The site on mta, an HTH-type transcriptional activator from Bacilli, poses a problem of mixed chemistry. Its helices and loops present aromatic and aliphatic side chains among charged ones, so a nanobody has to cover greasy surface without stranding polar groups away from water. All structures and changes in binding described here are predictions, not measurements.

Target sequence: MEALARQNGREEESAAAFNQVFQSLAENMQQGLPVDAAENQEQAARLLQAIRTYGFDCSIEVFGHIGKGYVYNPEFKKNIDKFGAGTAQYTSDVIAAYVQTNAE

Starting nanobody: EVQLVESGGGLVQAGGSLRLFCAASGFTVDGYLMAWLRQAPGKRREWVALIDFEGITFYADSVKDRFTISRDNAKNTVSLQMNSLKPEDTAIYFCARFDVGPPALWGQGTQVTVSS

Predicted structure:
């Protein structure tokens, strides 16, 4: 059994792309940026692109459900919150704003 | 020890039906976004159906109204009912679990071949 990125030999690239987004979002959260700030919307776009590059042809609607999963699953929340307490919820809210703006 | 094992594939005539099964071990399926993906020879792997942690389902346009994803938490399985099969549905079908980000985890797949 292999992950998509491991199957393509890109596991380390994938991890770096996701970690960079979570780190940037944690920094934006600590600065007090609103979830719909341009900086955050750019990070959501980068996250969706990483999912599409290393995963599958993710729709904007499915991307919203992935974002909800970051809070729903306790292990995902715990891992994302390592970038800063509250980062998982903030990321979920940033994605929700992105989906609302970019639906269709 | 995380494993996904797909089964139920085979050869079927166009217009026929198959039910695929995905047995999960090492985790419980109800905590994750679970999916069926497929890959035809020479093509990118594409998503087919998804079921989220709330039980909400999504389908690719090409299979909408023909395929149904479901989850059995007691058996820790995900299944895909495929009706009105077409030759274009011929592919290896993979069950996948999505993590925080890609890569998703998936099994070795099960072959579905639809003859005309």
């Amino acid at each position: 059994m292999e992950a998509l990125a491991r199957q393509n030999g890109r596991e380390e690239e994938s991890a770096a792309a996701f970690n960079q987004v979570f780190q940037s979002l944690a920094e934006n959260m600590q600065q007090g940026l609103p979830v719909d700030a341009a900086e955050n919307q750019e990070q959501a776009a980068r996250l969706l692109q990483a999912i599409r590059t290393y995963g599958f042809d993710c729709s904007i609607e499915v991307f919203g459900h992935i974002g909800k999963g970051y809070v729903y699953n306790p292990e995902f929340k715990k891992n994302i919150d390592k970038f800063g307490a509250g980062t998982a919820q903030y990321t979920s809210d940033v994605i929700a704003a992105y989906v609302q703006t970019n639906a269709e | 020890e995380v494993q996904l094992v797909e089964s139920g594939g085979g050869l079927v005539q166009a217009g026929g039906s198959l039910r695929l099964f995905c047995a999960a071990s090492g985790f419980t399926v109800d905590g994750y976004l679970m999916a069926w993906l497929r890959q035809a020879p020479g093509k990118r792997r594409e998503w087919v159906a998804l079921i989220d942690f709330e039980g909400i389902t999504f389908y690719a346009d090409s299979v909408k109204d023909r395929f149904t994803i479901s989850r059995d938490n007691a058996k820790n399985t995900v299944s895909l009912q495929m009706n009105s099969l077409k030759p274009e549905d011929t592919a290896i079908y993979f069950c996948a679990r999505f993590d925080v980000g890609p890569p998703a985890l998936w099994g070795q797949g099960t072959q579905v071949t639809v003859s005309s």

Numbering is sequential along each chain, not by an antibody scheme. At the outset, CDR1 and CDR2 lie along the target from E61 to F76, CDR3 reaches target F18, F22 and F56, and framework R44 pairs with target D57. Each candidate is made from, and compared with, the baseline, the best design so far.

## Position 30

Changing D to S at position 30 in CDR1 leaves predicted binding about level. The aspartate only grazes target Y72 and the serine has no stable partner, so little seems to be at stake. The baseline stays.

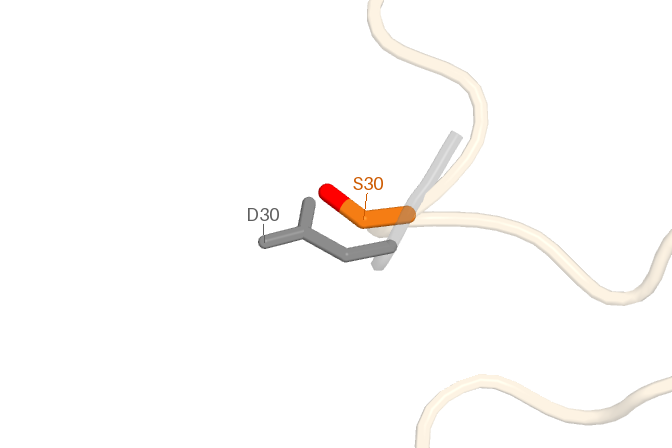
D to S at position 30, with the old side chain gray and the new orange; target residues, blue in other close-ups, are too distant to appear. Each close-up shows one of several predicted models, with close polar atoms joined by dashes; some don't hold up in repeat predictions, and the text doesn't count them.

## Position 99

The candidate with D to L at position 99 in CDR3 ranks lower. Both residues lie against target F76, but the nanobody shifts, and its V100 loses a backbone hydrogen bond to target Y70. Binder L33 and P102 also lose some packing, suggesting that leucine fits only at its neighbours' expense.

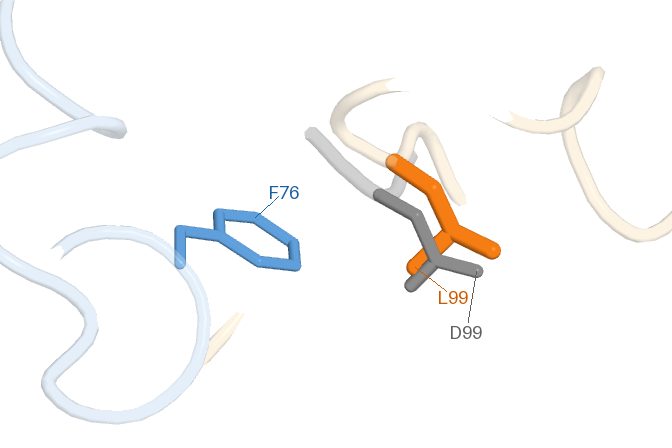
D to L at position 99, with target F76.

## Position 105

With L to F at position 105, the ranking hardly moves. This CDR3 residue skims target A3 before and target A5 and R6 after, so the ring apparently finds nothing substantial to cover. Leucine stays.

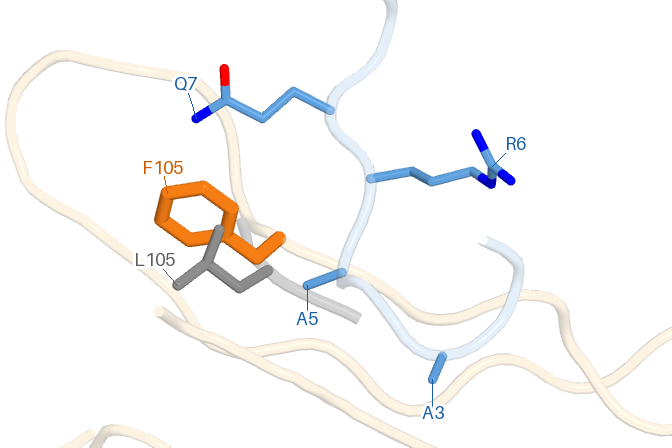
L to F at position 105, with target A3, A5, R6 and Q7.

## Position 99 again

The mutation D to G at position 99 is predicted to be neutral and is not kept. Packing against target F76 dwindles to a touch, which implies that the aspartate's contact is worth little.

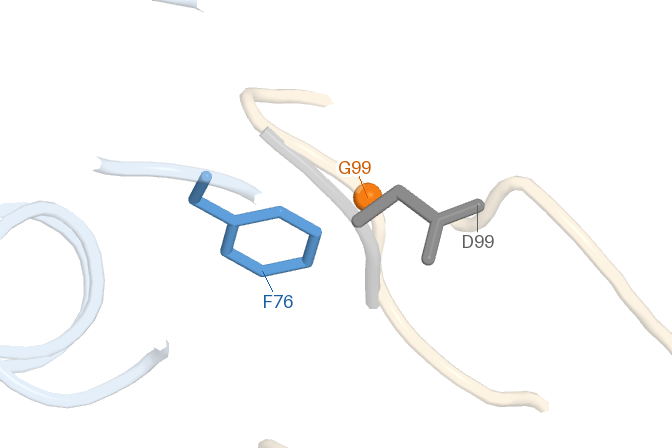
D to G at position 99, beside target F76.

## Position 33

In CDR1, L to R at position 33 brings a large predicted loss. Leucine rests against target H65, whereas with arginine the complex cannot be modelled reliably. A long, charged side chain may be hard to bury here.

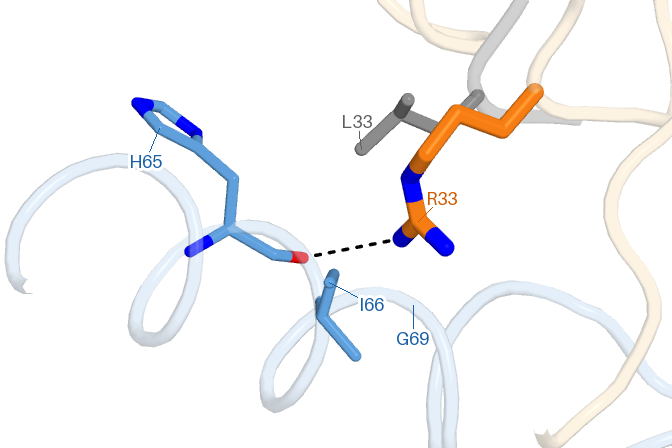
L to R at position 33, with target H65, I66 and G69.

## Position 50

Predicted affinity is essentially unchanged by L to F at position 50 in CDR2. Either side chain meets target V62, and the ring adds no new partner. The baseline is still the starting design.

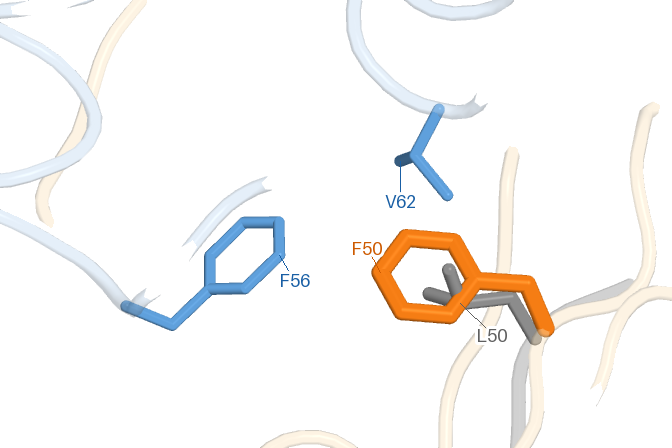
L to F at position 50, with target F56 and V62.

## Positions 101 and 104

Two CDR3 mutations, G to Y at position 101 and A to P at position 104, together give a predicted gain. Where glycine only brushes target F18, tyrosine lies against target A15, F18 and N19 and hydrogen bonds to the last. Proline trades alanine's glancing contacts near the target's N-terminus for packing on target F56, and may stiffen the loop.

The added burial plausibly outweighs contacts lost by binder D52 and D99, though neither mutation can be credited alone. Both enter the baseline.

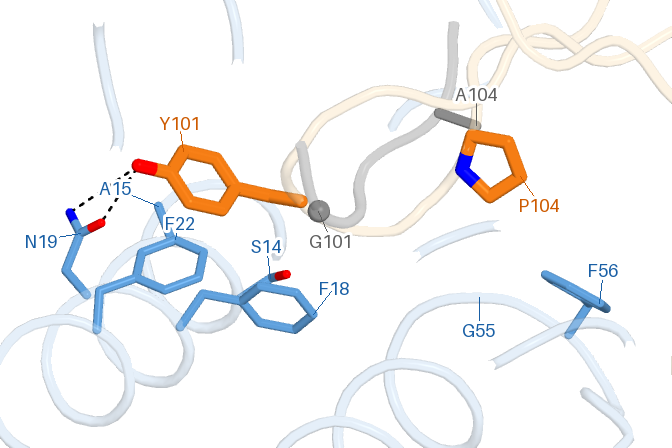
G to Y at position 101 and A to P at position 104, with target residues including A15, F18, N19 and F56.

## Position 103

Changing P to G at position 103 is predicted to diminish binding. Proline touches the target only lightly, and glycine gains a main-chain hydrogen bond with target Y54. However, bonds from binder V100 to target Y70 and binder R44 to target R52 disappear. Proline's value may lie in shaping CDR3.

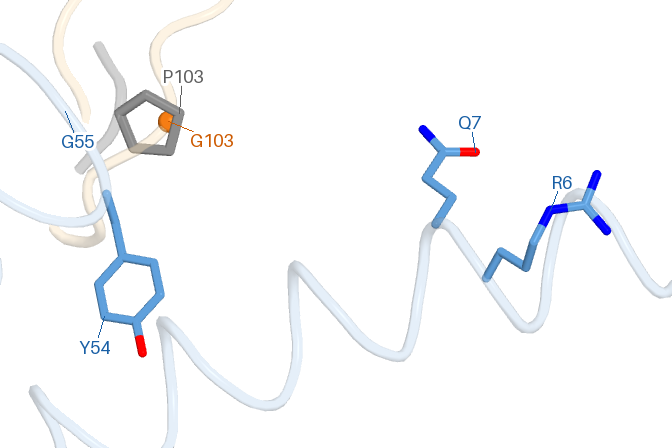
P to G at position 103, with target R6, Q7, Y54 and G55.

## Positions 33 and 97

Combining L to V at position 33 with R to F at position 97 lowers the ranking. The shorter valine gives up leucine's hold on target H65 and I66, while CDR3 residue 97 has no lasting target contact in either form. The salt bridge from binder R44 to target D57 also goes. Lost reach is a plausible cause, but the two effects cannot be separated.

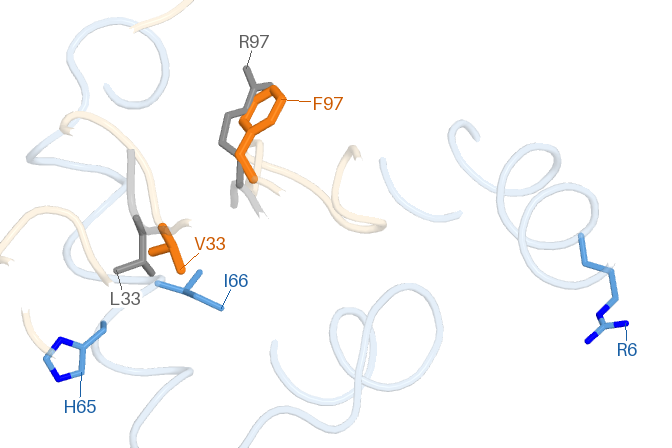
L to V at position 33 and R to F at position 97, with target R6, H65 and I66.

## Position 102

Predicted affinity decreases with P to S at position 102. This CDR3 proline nestles among target F18, I51 and Y54, its backbone bonded to target S14. Serine instead hydrogen bonds to target R6, apparently a poor exchange for filling a hydrophobic patch, even though neighbouring binder residues gain contacts.

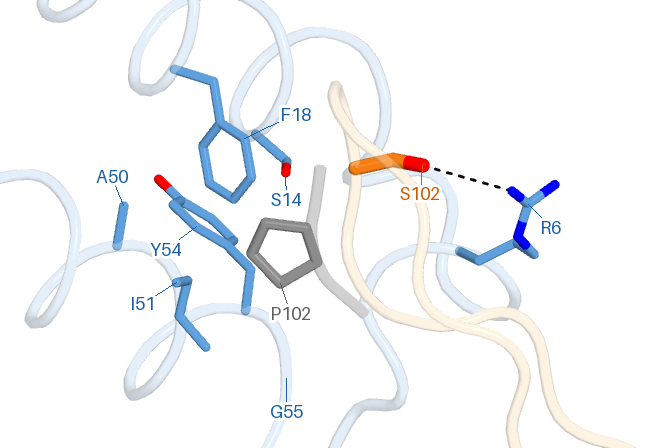
P to S at position 102, with target residues including R6, S14, F18, I51 and Y54.

## Position 99 revisited

The candidate carrying D to F at position 99 ranks far lower. In the current baseline, the aspartate forms a salt bridge with target R6. Phenylalanine forfeits it and merely grazes target F18 and F76 as the nanobody shifts. Since glycine is tolerated on the earlier baseline and leucine is not, hydrophobic bulk is a likelier common cause than lost charge.

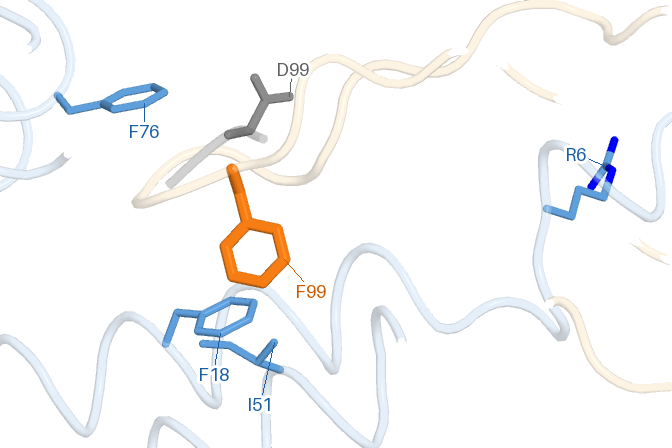
D to F at position 99, with target R6, F18, I51 and F76.

## Position 98

In CDR3, F to L at position 98 is predicted to boost binding. Leucine keeps target F56 and I66 but releases target V62, which binder F58 picks up. Binder D52 and I56 now engage target H65, although binder R44 loses its polar links. The smaller side chain may let CDR2 settle closer, and it joins the baseline.

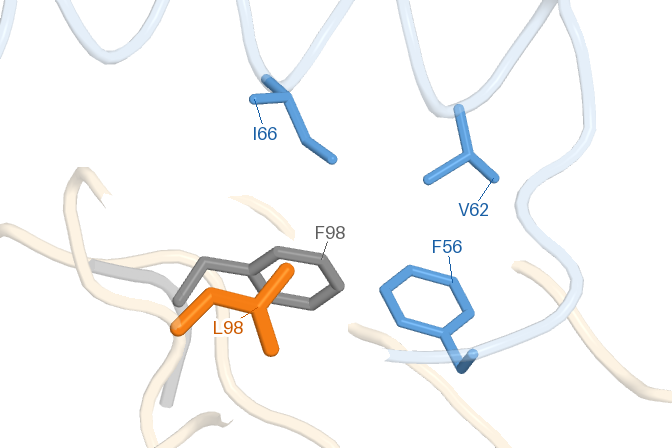
F to L at position 98, with target F56, V62 and I66.

## Positions 56 and 100

A predicted loss follows I to N at position 56 together with V to W at position 100. In CDR2, asparagine drops isoleucine's contact with target H65. In CDR3, tryptophan keeps target F76 and spreads over target Y70, E75, N79 and I80, but leaves target F22. A broader footprint is thus no guarantee, though either mutation could be responsible.

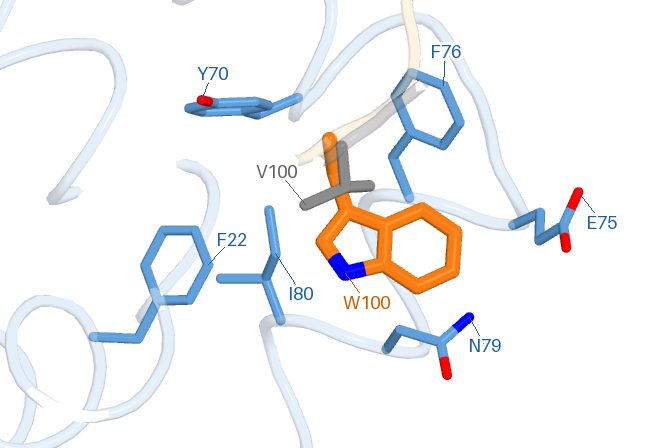
V to W at position 100, with target F22, Y70, E75, F76, N79 and I80.

## Position 53

With F to Y at position 53 in CDR2, the design ranks lower. Tyrosine stays against target G69 and Y72 and hydrogen bonds to the G69 backbone, but loses packing on target K68. Binder I56 and F58 also lose contacts. The new bond may not repay these losses and the cost of desolvating a hydroxyl.

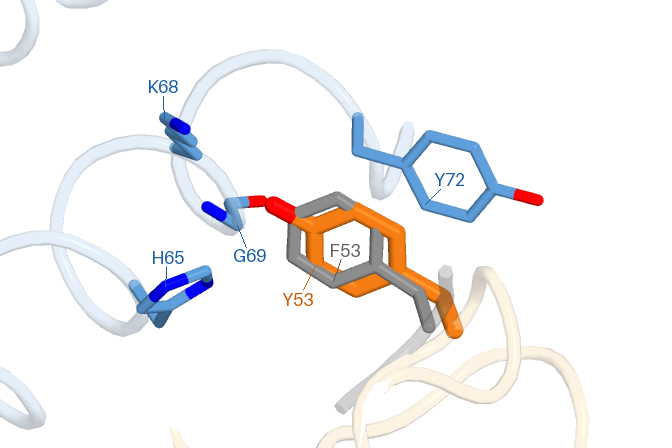
F to Y at position 53, with target H65, K68, G69 and Y72.

## Position 52

Predicted affinity decreases sharply with D to N at position 52 in CDR2. Both side chains hydrogen bond to target H65, so the contacts do not explain the result. The negative charge may matter, particularly if the histidine is partly protonated.

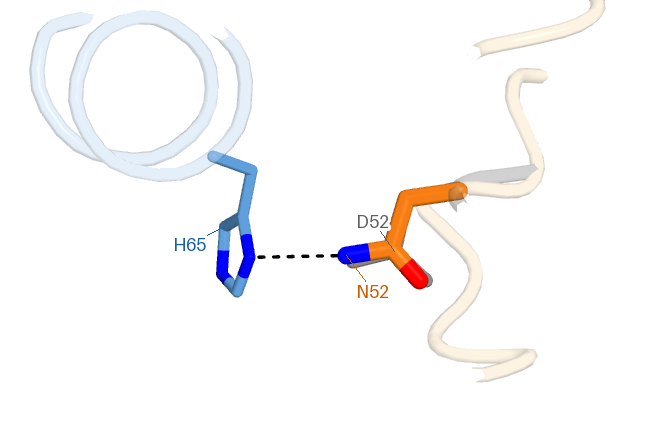
D to N at position 52, beside target H65.

## Position 33 revisited

Changing L to K at position 33 is predicted to diminish binding greatly. Leucine covers target H65 and I66, while lysine yields no trustworthy arrangement of the complex. Taken with arginine, this suggests that long, positive side chains do not suit the spot.

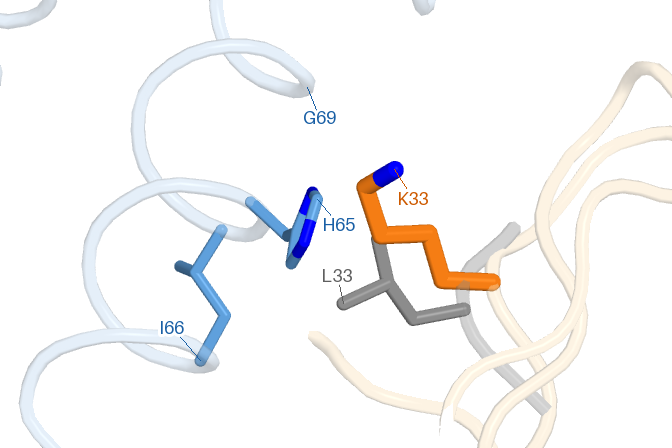
L to K at position 33, with target H65, I66 and G69.

## Position 101

The candidate with Y to H at position 101 ranks higher and becomes the baseline. Histidine retains packing on target A15 and F18, gives up the hydrogen bond to target N19 and adds contact with target E11. A smaller, polar ring may better suit a place where hydrophobic surface meets an acid.

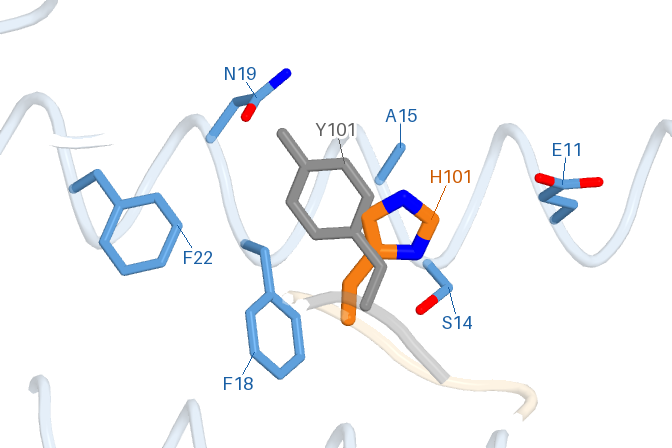
Y to H at position 101, with target residues including E11, A15, F18 and N19.

## What the target wants

The best design ranks far above the start and has a confidently modelled interface. It carries F to L at position 98, G to H at position 101 (by way of tyrosine) and A to P at position 104.

Final nanobody: EVQLVESGGGLVQAGGSLRLFCAASGFTVDGYLMAWLRQAPGKRREWVALIDFEGITFYADSVKDRFTISRDNAKNTVSLQMNSLKPEDTAIYFCARLDVHPPPLWGQGTQVTVSS

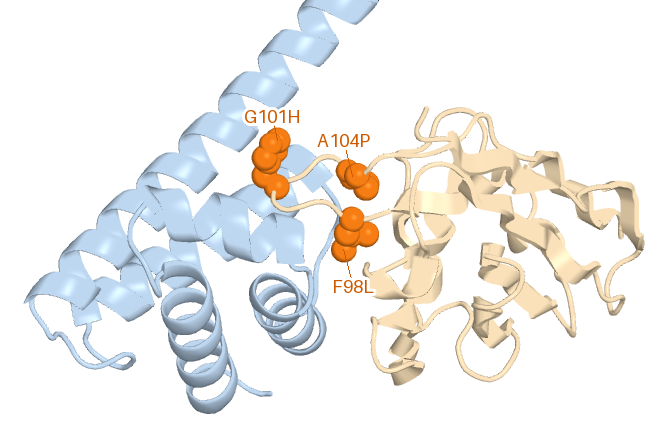
The final complex, with the target pale blue, the binder pale orange and side chains that differ from the start as orange spheres.

The predictions favor compact, mostly nonpolar side chains in CDR3: L98 against target F56 and I66, V100 against target F22 and F76, and P102 among target F18, I51 and Y54. The backbones of binder V100 and P102 add hydrogen bonds to target Y70 and S14. Histidine is the preferred ring at 101, and proline outranks glycine at 103. Proline at 104 is supported only as half of a pair.

Around target H65, they favor leucine at binder position 33 and aspartate at 52, with binder I56 and F58 packed alongside and phenylalanine at 53 over target K68, G69 and Y72. The mutations tried at binder positions 30, 50 and 105 make little difference. The strongest predicted penalties, and so the things to avoid, are a positive side chain at 33, a neutral amide at 52 and a large hydrophobic ring at 99.